User: The target is an XRE-family HTH transcriptional regulator from Nonomuraea: MTESLGRYLEAARVQAGHSLRHLARVTGLSFSSLYRILNDEVERPSAANLAALARALDLPVSEVFTRAGITGLADLDTLLRAEYGLSDQAIAEIHAIIDADRQKGEQP

The starting antibody Fv, numbered sequentially along each chain, is: VH: QVQLVQSGAEVKKPGASVKVSCKAFGYTFTTSLIHWVRQAPGQGLEWVGWIDANAGFARYAQKFQGRVTMTRDTSISTAYMELSRLRSDDTAVYYCARDYMGGPRPLDSWGQGTMVTVSS VL: DIQMTQSPSSVSASVGDRVTIACQASQYIYDELNWYQQRPGKAPQLLIYAASNLQSGVPSRFSGSGSGTDFTLTINSLQPEDFATYYCQQDYIASLTFGGGTKLEIK

Structure prediction before any mutation:
Amino acid sequence: MTESLGRYLEAARVQAGHSLRHLARVTGLSFSSLYRILNDEVERPSAANLAALARALDLPVSEVFTRAGITGLADLDTLLRAEYGLSDQAIAEIHAIIDADRQKGEQP
Amino acid sequence: QVQLVQSGAEVKKPGASVKVSCKAFGYTFTTSLIHWVRQAPGQGLEWVGWIDANAGFARYAQKFQGRVTMTRDTSISTAYMELSRLRSDDTAVYYCARDYMGGPRPLDSWGQGTMVTVSS
Amino acid sequence: DIQMTQSPSSVSASVGDRVTIACQASQYIYDELNWYQQRPGKAPQLLIYAASNLQSGVPSRFSGSGSGTDFTLTINSLQPEDFATYYCQQDYIASLTFGGGTKLEIK
């Protein structure tokens, strides 16, 4: 049985011993945004908010993104910064590589 | 200096509704939740709910679900609580209280309270 | 919902006494417990947050302790202005709950 995003994050919060107030403070999220995410009341939580939560809860950003269904290229940038600490320049180089490779293999 | 100023006392008949206001001063209103807490005469404190002053999202205690509505107007830094289908046991002082979302302290500033009396 | 149980419901003490008030949560809440003081006819005021941290301006004769389910507010060297009702309150979950209160009467 696969846990929902909200249950996954809530279990991690409880394990870490963080209150909702503490978690809101360290992530910079509003209390209501955090509450709604943890209760599965946000259909598409932002990648930035989820990355902040993953870092605060010491969770793999990739696992959090997977449970949230986040797969777009802009979300890839957030993952690369949050998980691997890449600079803007490094990310731009990755985009260039992707674009070049996609032009060669223009087949979906 | 944070200050919350509430609307004046209300006398209502059973079945009516009441709307209490809470105007915030001395801080950025949208950085907080506003909680509503009531206290019947001679009784303890009872949490009614909160509203996120920025998002406008509210959460209510189960006891009040379906009878309470919390709103706010960010242009005048004011939160509102409306309680419908009033009963005599809704007679209480209703407080608003600030919960600054960026800090460790809940309910760190309280309004002066609004007495709501429900009588036949 | 998390039930908060305070004891005693009232206590009578003399100026200079040490008073202890207990608060018990119905489930584990780590240190997410706050204390409020309410003087007669006044709004409550935050006294202690996160079990043991004194709010700015609160005299050092007040202290809080405990974690998990069992919490204590202690007033050392009770003063006449400490005549009030004291409430504990959990904020471990978004639906806040208060204890029933403890009325402190000064002899």

Model: All structures and outcomes here are computed predictions, untested by experiment.

User: What's the likely effect of heavy-chain Pro106Glu + light-chain Tyr92Ile? The proline rests against target Arg21, and the tyrosine grazes target Arg13, Val14 and Leu20.

Model: Likely a loss in predicted binding, so the starting design remains the current lead. The variant cannot be placed reliably on the target, leaving no contacts to show which edit is responsible.

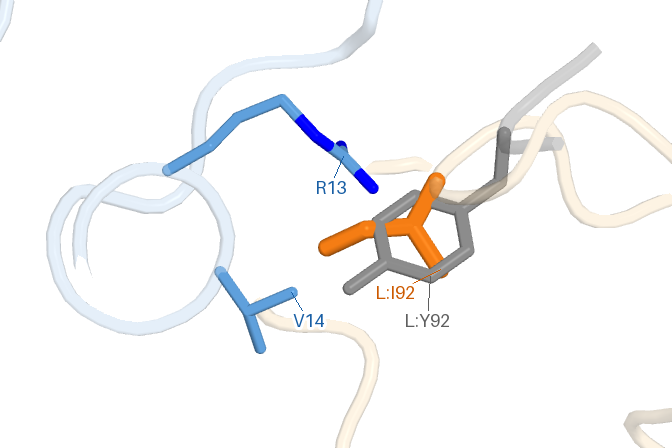
Light-chain Tyr92Ile is shown with the old side chain gray, the new one orange, and target Arg13 and Val14 blue. Throughout, dashed lines are the polar contacts of just the one model drawn; a bond that most other predictions lack is treated as absent in the text.

User: Heavy-chain Leu33 lies against target Phe31. Does Leu33Gly retain, exceed or fall short of the current lead's predicted binding?

Model: It falls short, and no dependable binding mode emerges. Glycine probably removes hydrophobic support for the target's ring and may also loosen the loop.

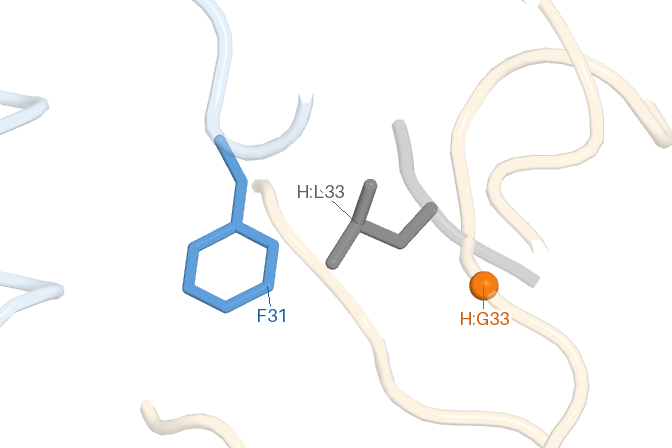
Heavy-chain Leu33Gly appears beside target Phe31.

User: Gain, loss or no change from heavy-chain Pro106Glu alone, replacing the proline against target Arg21?

Model: No real change is predicted, so proline stays. Glutamate keeps the contact and forms a salt bridge with target Arg21, which also gains a hydrogen bond from the heavy-chain Arg105 backbone. Desolvation and lost rigidity may offset these bonds. The first trial's loss therefore seems to involve light-chain Tyr92Ile.

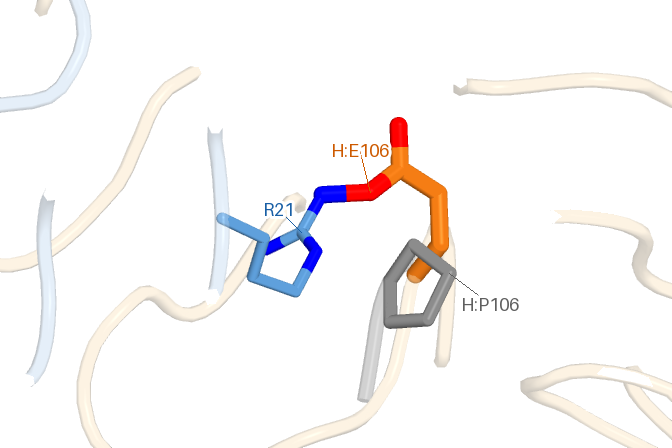
Heavy-chain Pro106Glu appears beside target Arg21.

User: What's the likely effect of heavy-chain Asp52Asn + Pro106Asp? The aspartate touches and hydrogen-bonds to target Ser32, while the proline meets target Arg21.

Model: Likely a loss in predicted binding, and both edits are dropped. The pose is uncertain. Asparagine may be a poorer partner for the serine hydroxyl, but neither edit is tested alone.

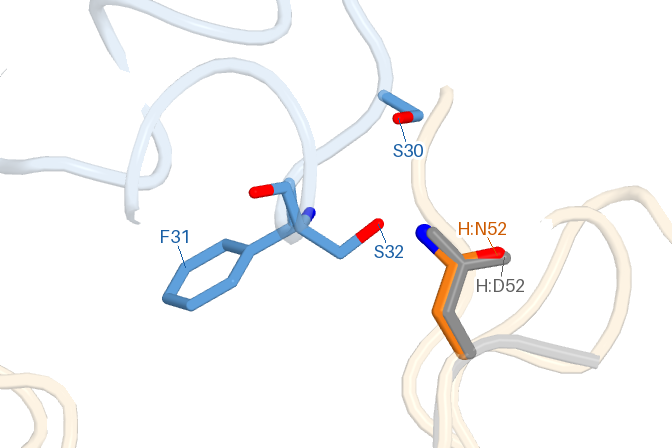
Heavy-chain Asp52Asn is overlaid on the unedited design's pose, near target Ser30, Phe31 and Ser32.

User: Light-chain Tyr92 only brushes target Arg13, Val14 and Leu20. Does Tyr92Phe retain, exceed or fall short of the current lead's predicted binding?

Model: It exceeds it and becomes the current lead. Phenylalanine sits against target Val14 and Gly17, and its backbone hydrogen-bonds to target Arg13, although light-chain Glu32 loses its bond to target Ser19. Removing the hydroxyl probably lets the ring and loop settle closer.

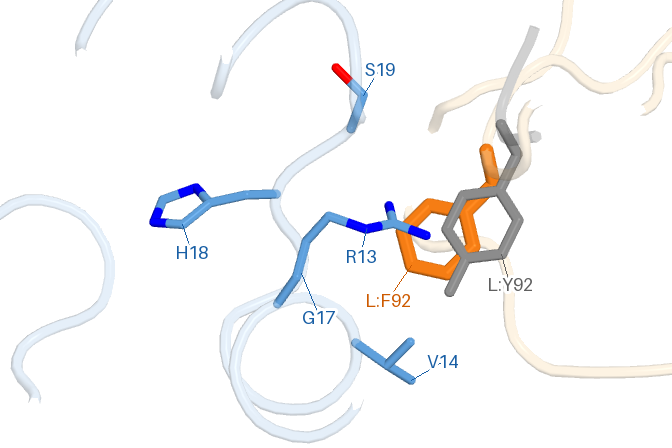
Light-chain Tyr92Phe is shown with target Arg13, Val14, Gly17, His18 and Ser19.

User: Gain, loss or no change from heavy-chain Arg59Leu + light-chain Phe92Gln? The arginine touches and hydrogen-bonds to target Tyr35 and pairs with target Glu41; the phenylalanine has the contacts just described.

Model: Essentially no change is predicted, so the current lead stands. Leucine keeps only the packing against target Tyr35, which heavy-chain Trp50 stops touching. Glutamine keeps the backbone bond to target Arg13, meets Ser19 and adds a backbone-to-backbone bond with Leu20. Light-chain Glu32 also regains its bond to target Ser19, so light-chain gains may balance heavy-chain losses.

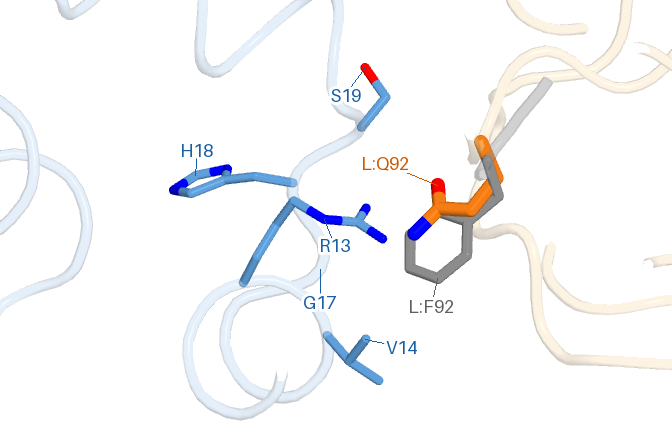
Light-chain Phe92Gln is shown with target Arg13, Val14, Gly17, His18 and Ser19.

User: What's the likely effect of heavy-chain Phe57Leu + Asp99Glu? The ring covers target Ser32, Tyr35 and Arg36, and the aspartate forms a salt bridge with target Arg21.

Model: Likely a large loss in predicted binding, so neither is kept. Without a reliable pose the cause is uncertain: leucine may cover the helix less well, or the longer glutamate may misplace its charge.

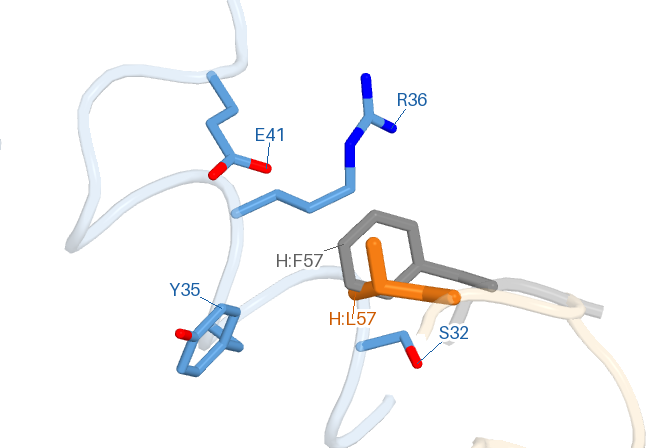
Heavy-chain Phe57Leu appears with target Ser32, Tyr35, Arg36 and Glu41.

User: Does heavy-chain Ala55Asp + Phe57Tyr retain, exceed or fall short of the current lead's predicted binding? The alanine hardly reaches target Ser32, while the ring lies across target Ser32, Tyr35 and Arg36.

Model: It exceeds it, and both edits join the current lead. Aspartate hydrogen-bonds to target Ser32 and forms a salt bridge with Arg36. Tyrosine keeps the ring contacts and adds a hydrogen bond to target Glu41. Heavy-chain Met101 now also touches target Arg21, and light-chain Phe92 touches target Ser19. Adding polar partners without sacrificing packing probably helps, though each edit's share is unknown.

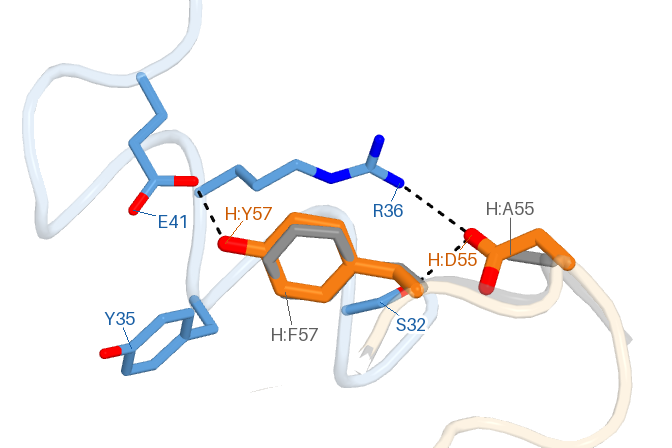
Heavy-chain Ala55Asp + Phe57Tyr appears with target Ser32, Tyr35, Arg36 and Glu41.

User: Gain, loss or no change from heavy-chain Pro104Ala + light-chain Glu32Arg? The proline skims target Arg21, and the glutamate rests on target Ser19.

Model: A large predicted loss, so the current lead stays. Alanine makes no stable contact, while arginine touches target Val14 and sits near the positive Arg13. The binder shifts, gaining contacts with target Arg7, Ala11 and Arg21 but separating heavy-chain Asp52 from target Ser32 and heavy-chain Asp55 from target Arg36. Charge repulsion plausibly contributes, though the proline's loss may matter too.

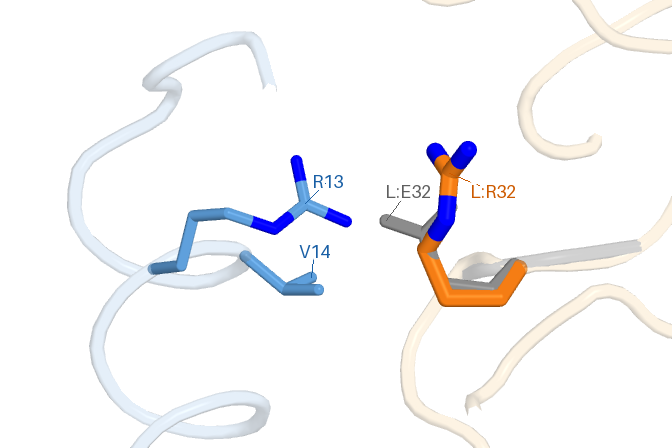
Light-chain Glu32Arg is shown near target Arg13 and Val14, with the unedited binder overlaid on the variant's pose.

User: What's the likely effect of heavy-chain Tyr57Phe + light-chain Phe92Tyr? The tyrosine covers target Ser32, Tyr35 and Arg36 and bonds to Glu41. The phenylalanine contacts target Arg13, Val14, Gly17 and Ser19.

Model: Likely a large loss in predicted binding, and neither is adopted. Heavy-chain Phe57 keeps its packing but cannot bond to target Glu41, and light-chain Tyr92 merely grazes target Arg13 and Val14. Light-chain Tyr30 loses a bond to the target Gln15 backbone, while light-chain Glu32 recovers one to target Ser19. A hydroxyl seems useful where it has a partner and costly where it disturbs the fit.

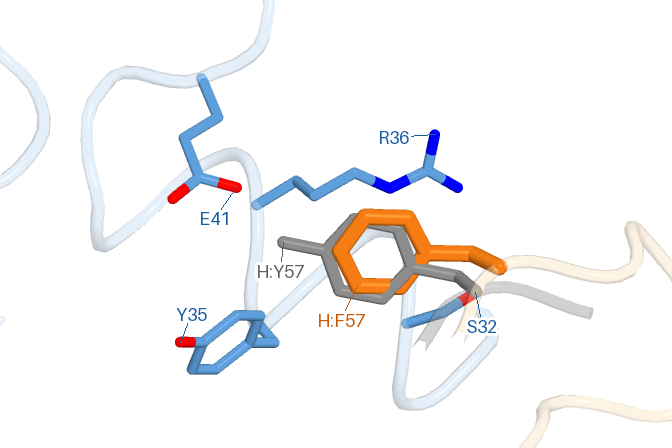
Heavy-chain Tyr57Phe appears with target Ser32, Tyr35, Arg36 and Glu41.

User: Does heavy-chain Gly103Val + light-chain Ala94Phe retain, exceed or fall short of the current lead's predicted binding? The glycine scarcely meets target Arg21, and the alanine touches target Phe31 and Tyr35.

Model: It roughly retains it, and the current lead is unchanged. Valine stays peripheral. The new ring reaches target Leu20, Phe31, Leu34, Tyr35 and Leu38, while light-chain Phe92 leaves target Ser19. The contacts don't explain why this broader hydrophobic packing brings no benefit.

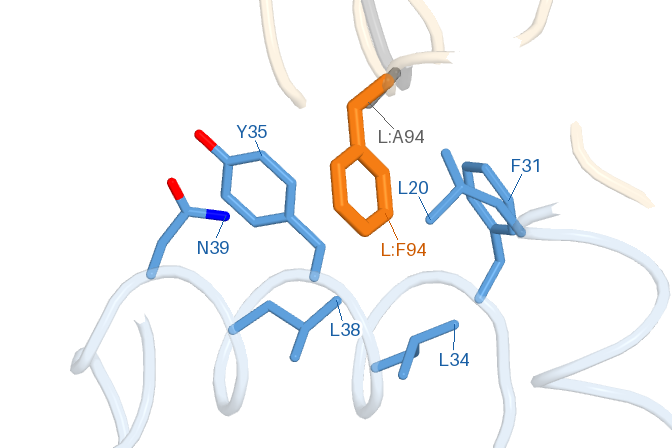
Light-chain Ala94Phe is shown with target Leu20, Phe31, Leu34, Tyr35, Leu38 and Asn39.

User: Gain, loss or no change from heavy-chain Tyr57Gln + Arg59Tyr? Both old residues engage target Tyr35 and Glu41, and the ring also covers target Ser32 and Arg36.

Model: A large predicted loss, so both are discarded. Glutamine only brushes target Ser32 and Arg36, and the new tyrosine simply leans on target Tyr35. Neither holds target Glu41, and heavy-chain Asp55 loses its salt bridge. Since an earlier variant tolerates replacing heavy-chain Arg59, the missing ring is the likelier cause.

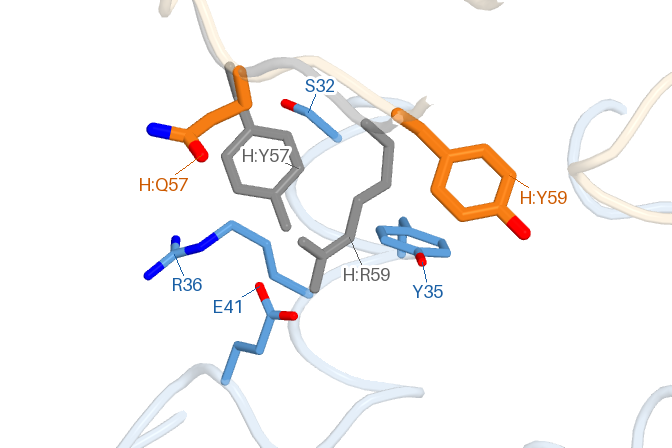
Heavy-chain Tyr57Gln + Arg59Tyr appears with target Ser32, Tyr35, Arg36 and Glu41.

User: What's the likely effect of heavy-chain Tyr100Phe, where the tyrosine makes only glancing contact with target Arg21?

Model: Likely no real change in predicted binding, so tyrosine stays. The new residue's backbone bonds to target Arg21, while light-chain Phe92 loses touch with target Ser19. This hydroxyl appears to contribute little.

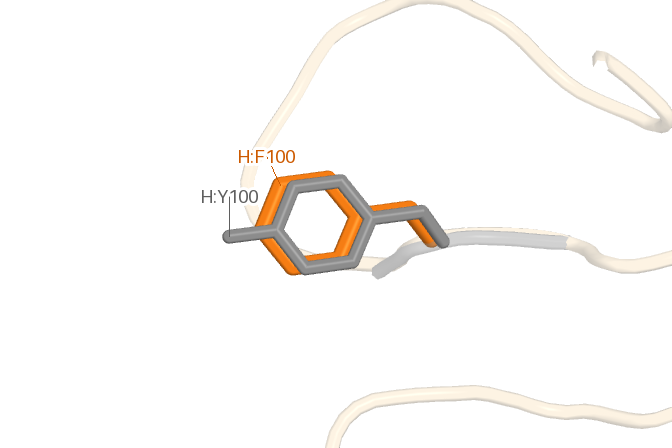
Heavy-chain Tyr100Phe is shown with no target residue near enough to draw.

User: Does light-chain Tyr30Asn + Glu32Tyr retain, exceed or fall short of the current lead's predicted binding? The old tyrosine bonds to the backbone of target Val14 and Gln15 and touches Gly17; the glutamate meets target Ser19.

Model: It exceeds it and becomes the current lead. Asparagine hydrogen-bonds to the target Gly17 backbone, and the new tyrosine spreads over target His18, Ser19 and His22. Together, a short polar side chain and a broad ring probably fit this loop and the adjoining helix better.

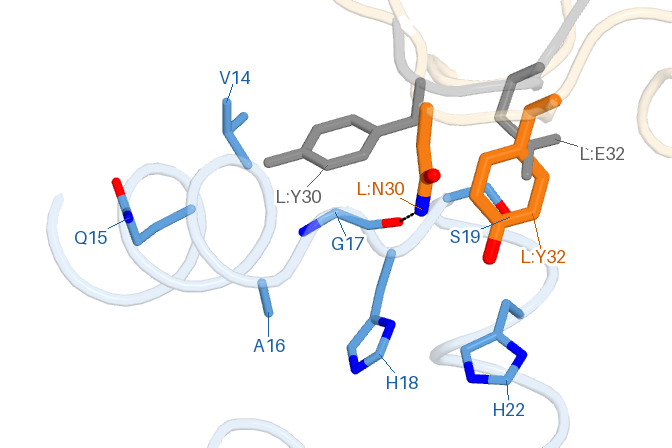
Light-chain Tyr30Asn + Glu32Tyr appears with target Val14 through Ser19 and His22.

User: Gain, loss or no change from heavy-chain Leu33Arg + light-chain Tyr32Ile? The leucine supports target Phe31, and the tyrosine covers target His18, Ser19 and His22.

Model: A large predicted loss, so the current lead holds. Arginine still touches target Phe31, but isoleucine meets target Gly17 and Ser19 and misses both histidines. Heavy-chain Trp50 and Met101 and light-chain Phe92 lose contact with target Ser32, Arg21 and His18, respectively. Removing the ring, burying a charge, or both may loosen the interface.

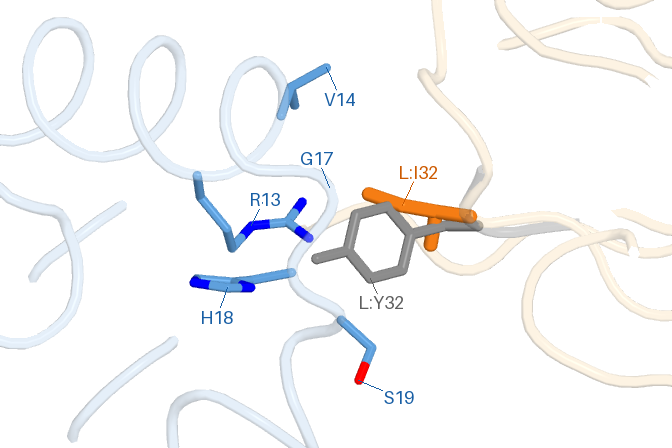
Light-chain Tyr32Ile is shown near target Arg13, Val14 and Gly17 through Ser19, with the unedited binder overlaid on the variant's pose.

User: Which design ranks highest overall?

Model: The one carrying heavy-chain Ala55Asp + Phe57Tyr and light-chain Tyr30Asn + Glu32Tyr + Tyr92Phe, predicted to bind far better than the start: VH: QVQLVQSGAEVKKPGASVKVSCKAFGYTFTTSLIHWVRQAPGQGLEWVGWIDANDGYARYAQKFQGRVTMTRDTSISTAYMELSRLRSDDTAVYYCARDYMGGPRPLDSWGQGTMVTVSS VL: DIQMTQSPSSVSASVGDRVTIACQASQYINDYLNWYQQRPGKAPQLLIYAASNLQSGVPSRFSGSGSGTDFTLTINSLQPEDFATYYCQQDFIASLTFGGGTKLEIK

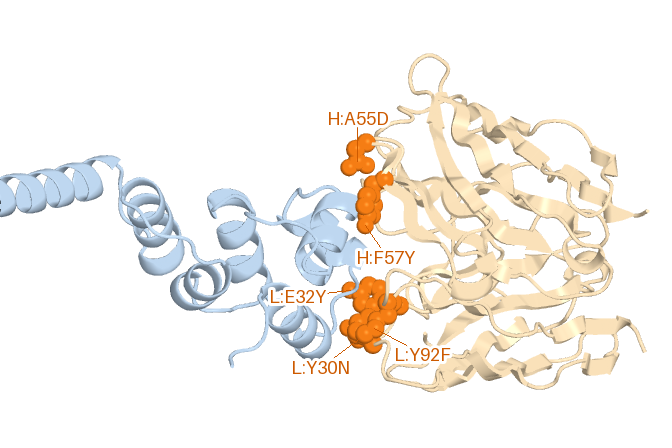
The whole complex shows the target in pale blue, the binder in pale orange, and side chains differing from the start as orange spheres.

User: What does this target want from a binder?

Model: The predictions favor hydrophobic cover around target Phe31 and Tyr35, supplied by heavy-chain Leu33, Trp50 and Met101 and light-chain Ala94. Acidic residues flank it: heavy-chain Asp99 and light-chain Asp91 pair with target Arg21, while heavy-chain Asp52 and Asp55 bond to target Ser32, the latter also reaching target Arg36.

They also favor tyrosine at heavy-chain 57, spanning the helix to target Glu41. Along the target's Gly17 to Ser19 loop, they prefer light-chain Asn30 with Tyr32, plus Phe92, though glutamine is tolerated there in one pairing.

They disfavor glycine at heavy-chain 33 and tyrosine at light-chain 92. Paired edits suggest also avoiding nonaromatic residues at heavy-chain 57, arginine or isoleucine at light-chain 32, and changes to heavy-chain Asp52 or Asp99. Extra contacts alone do not ensure better predicted binding.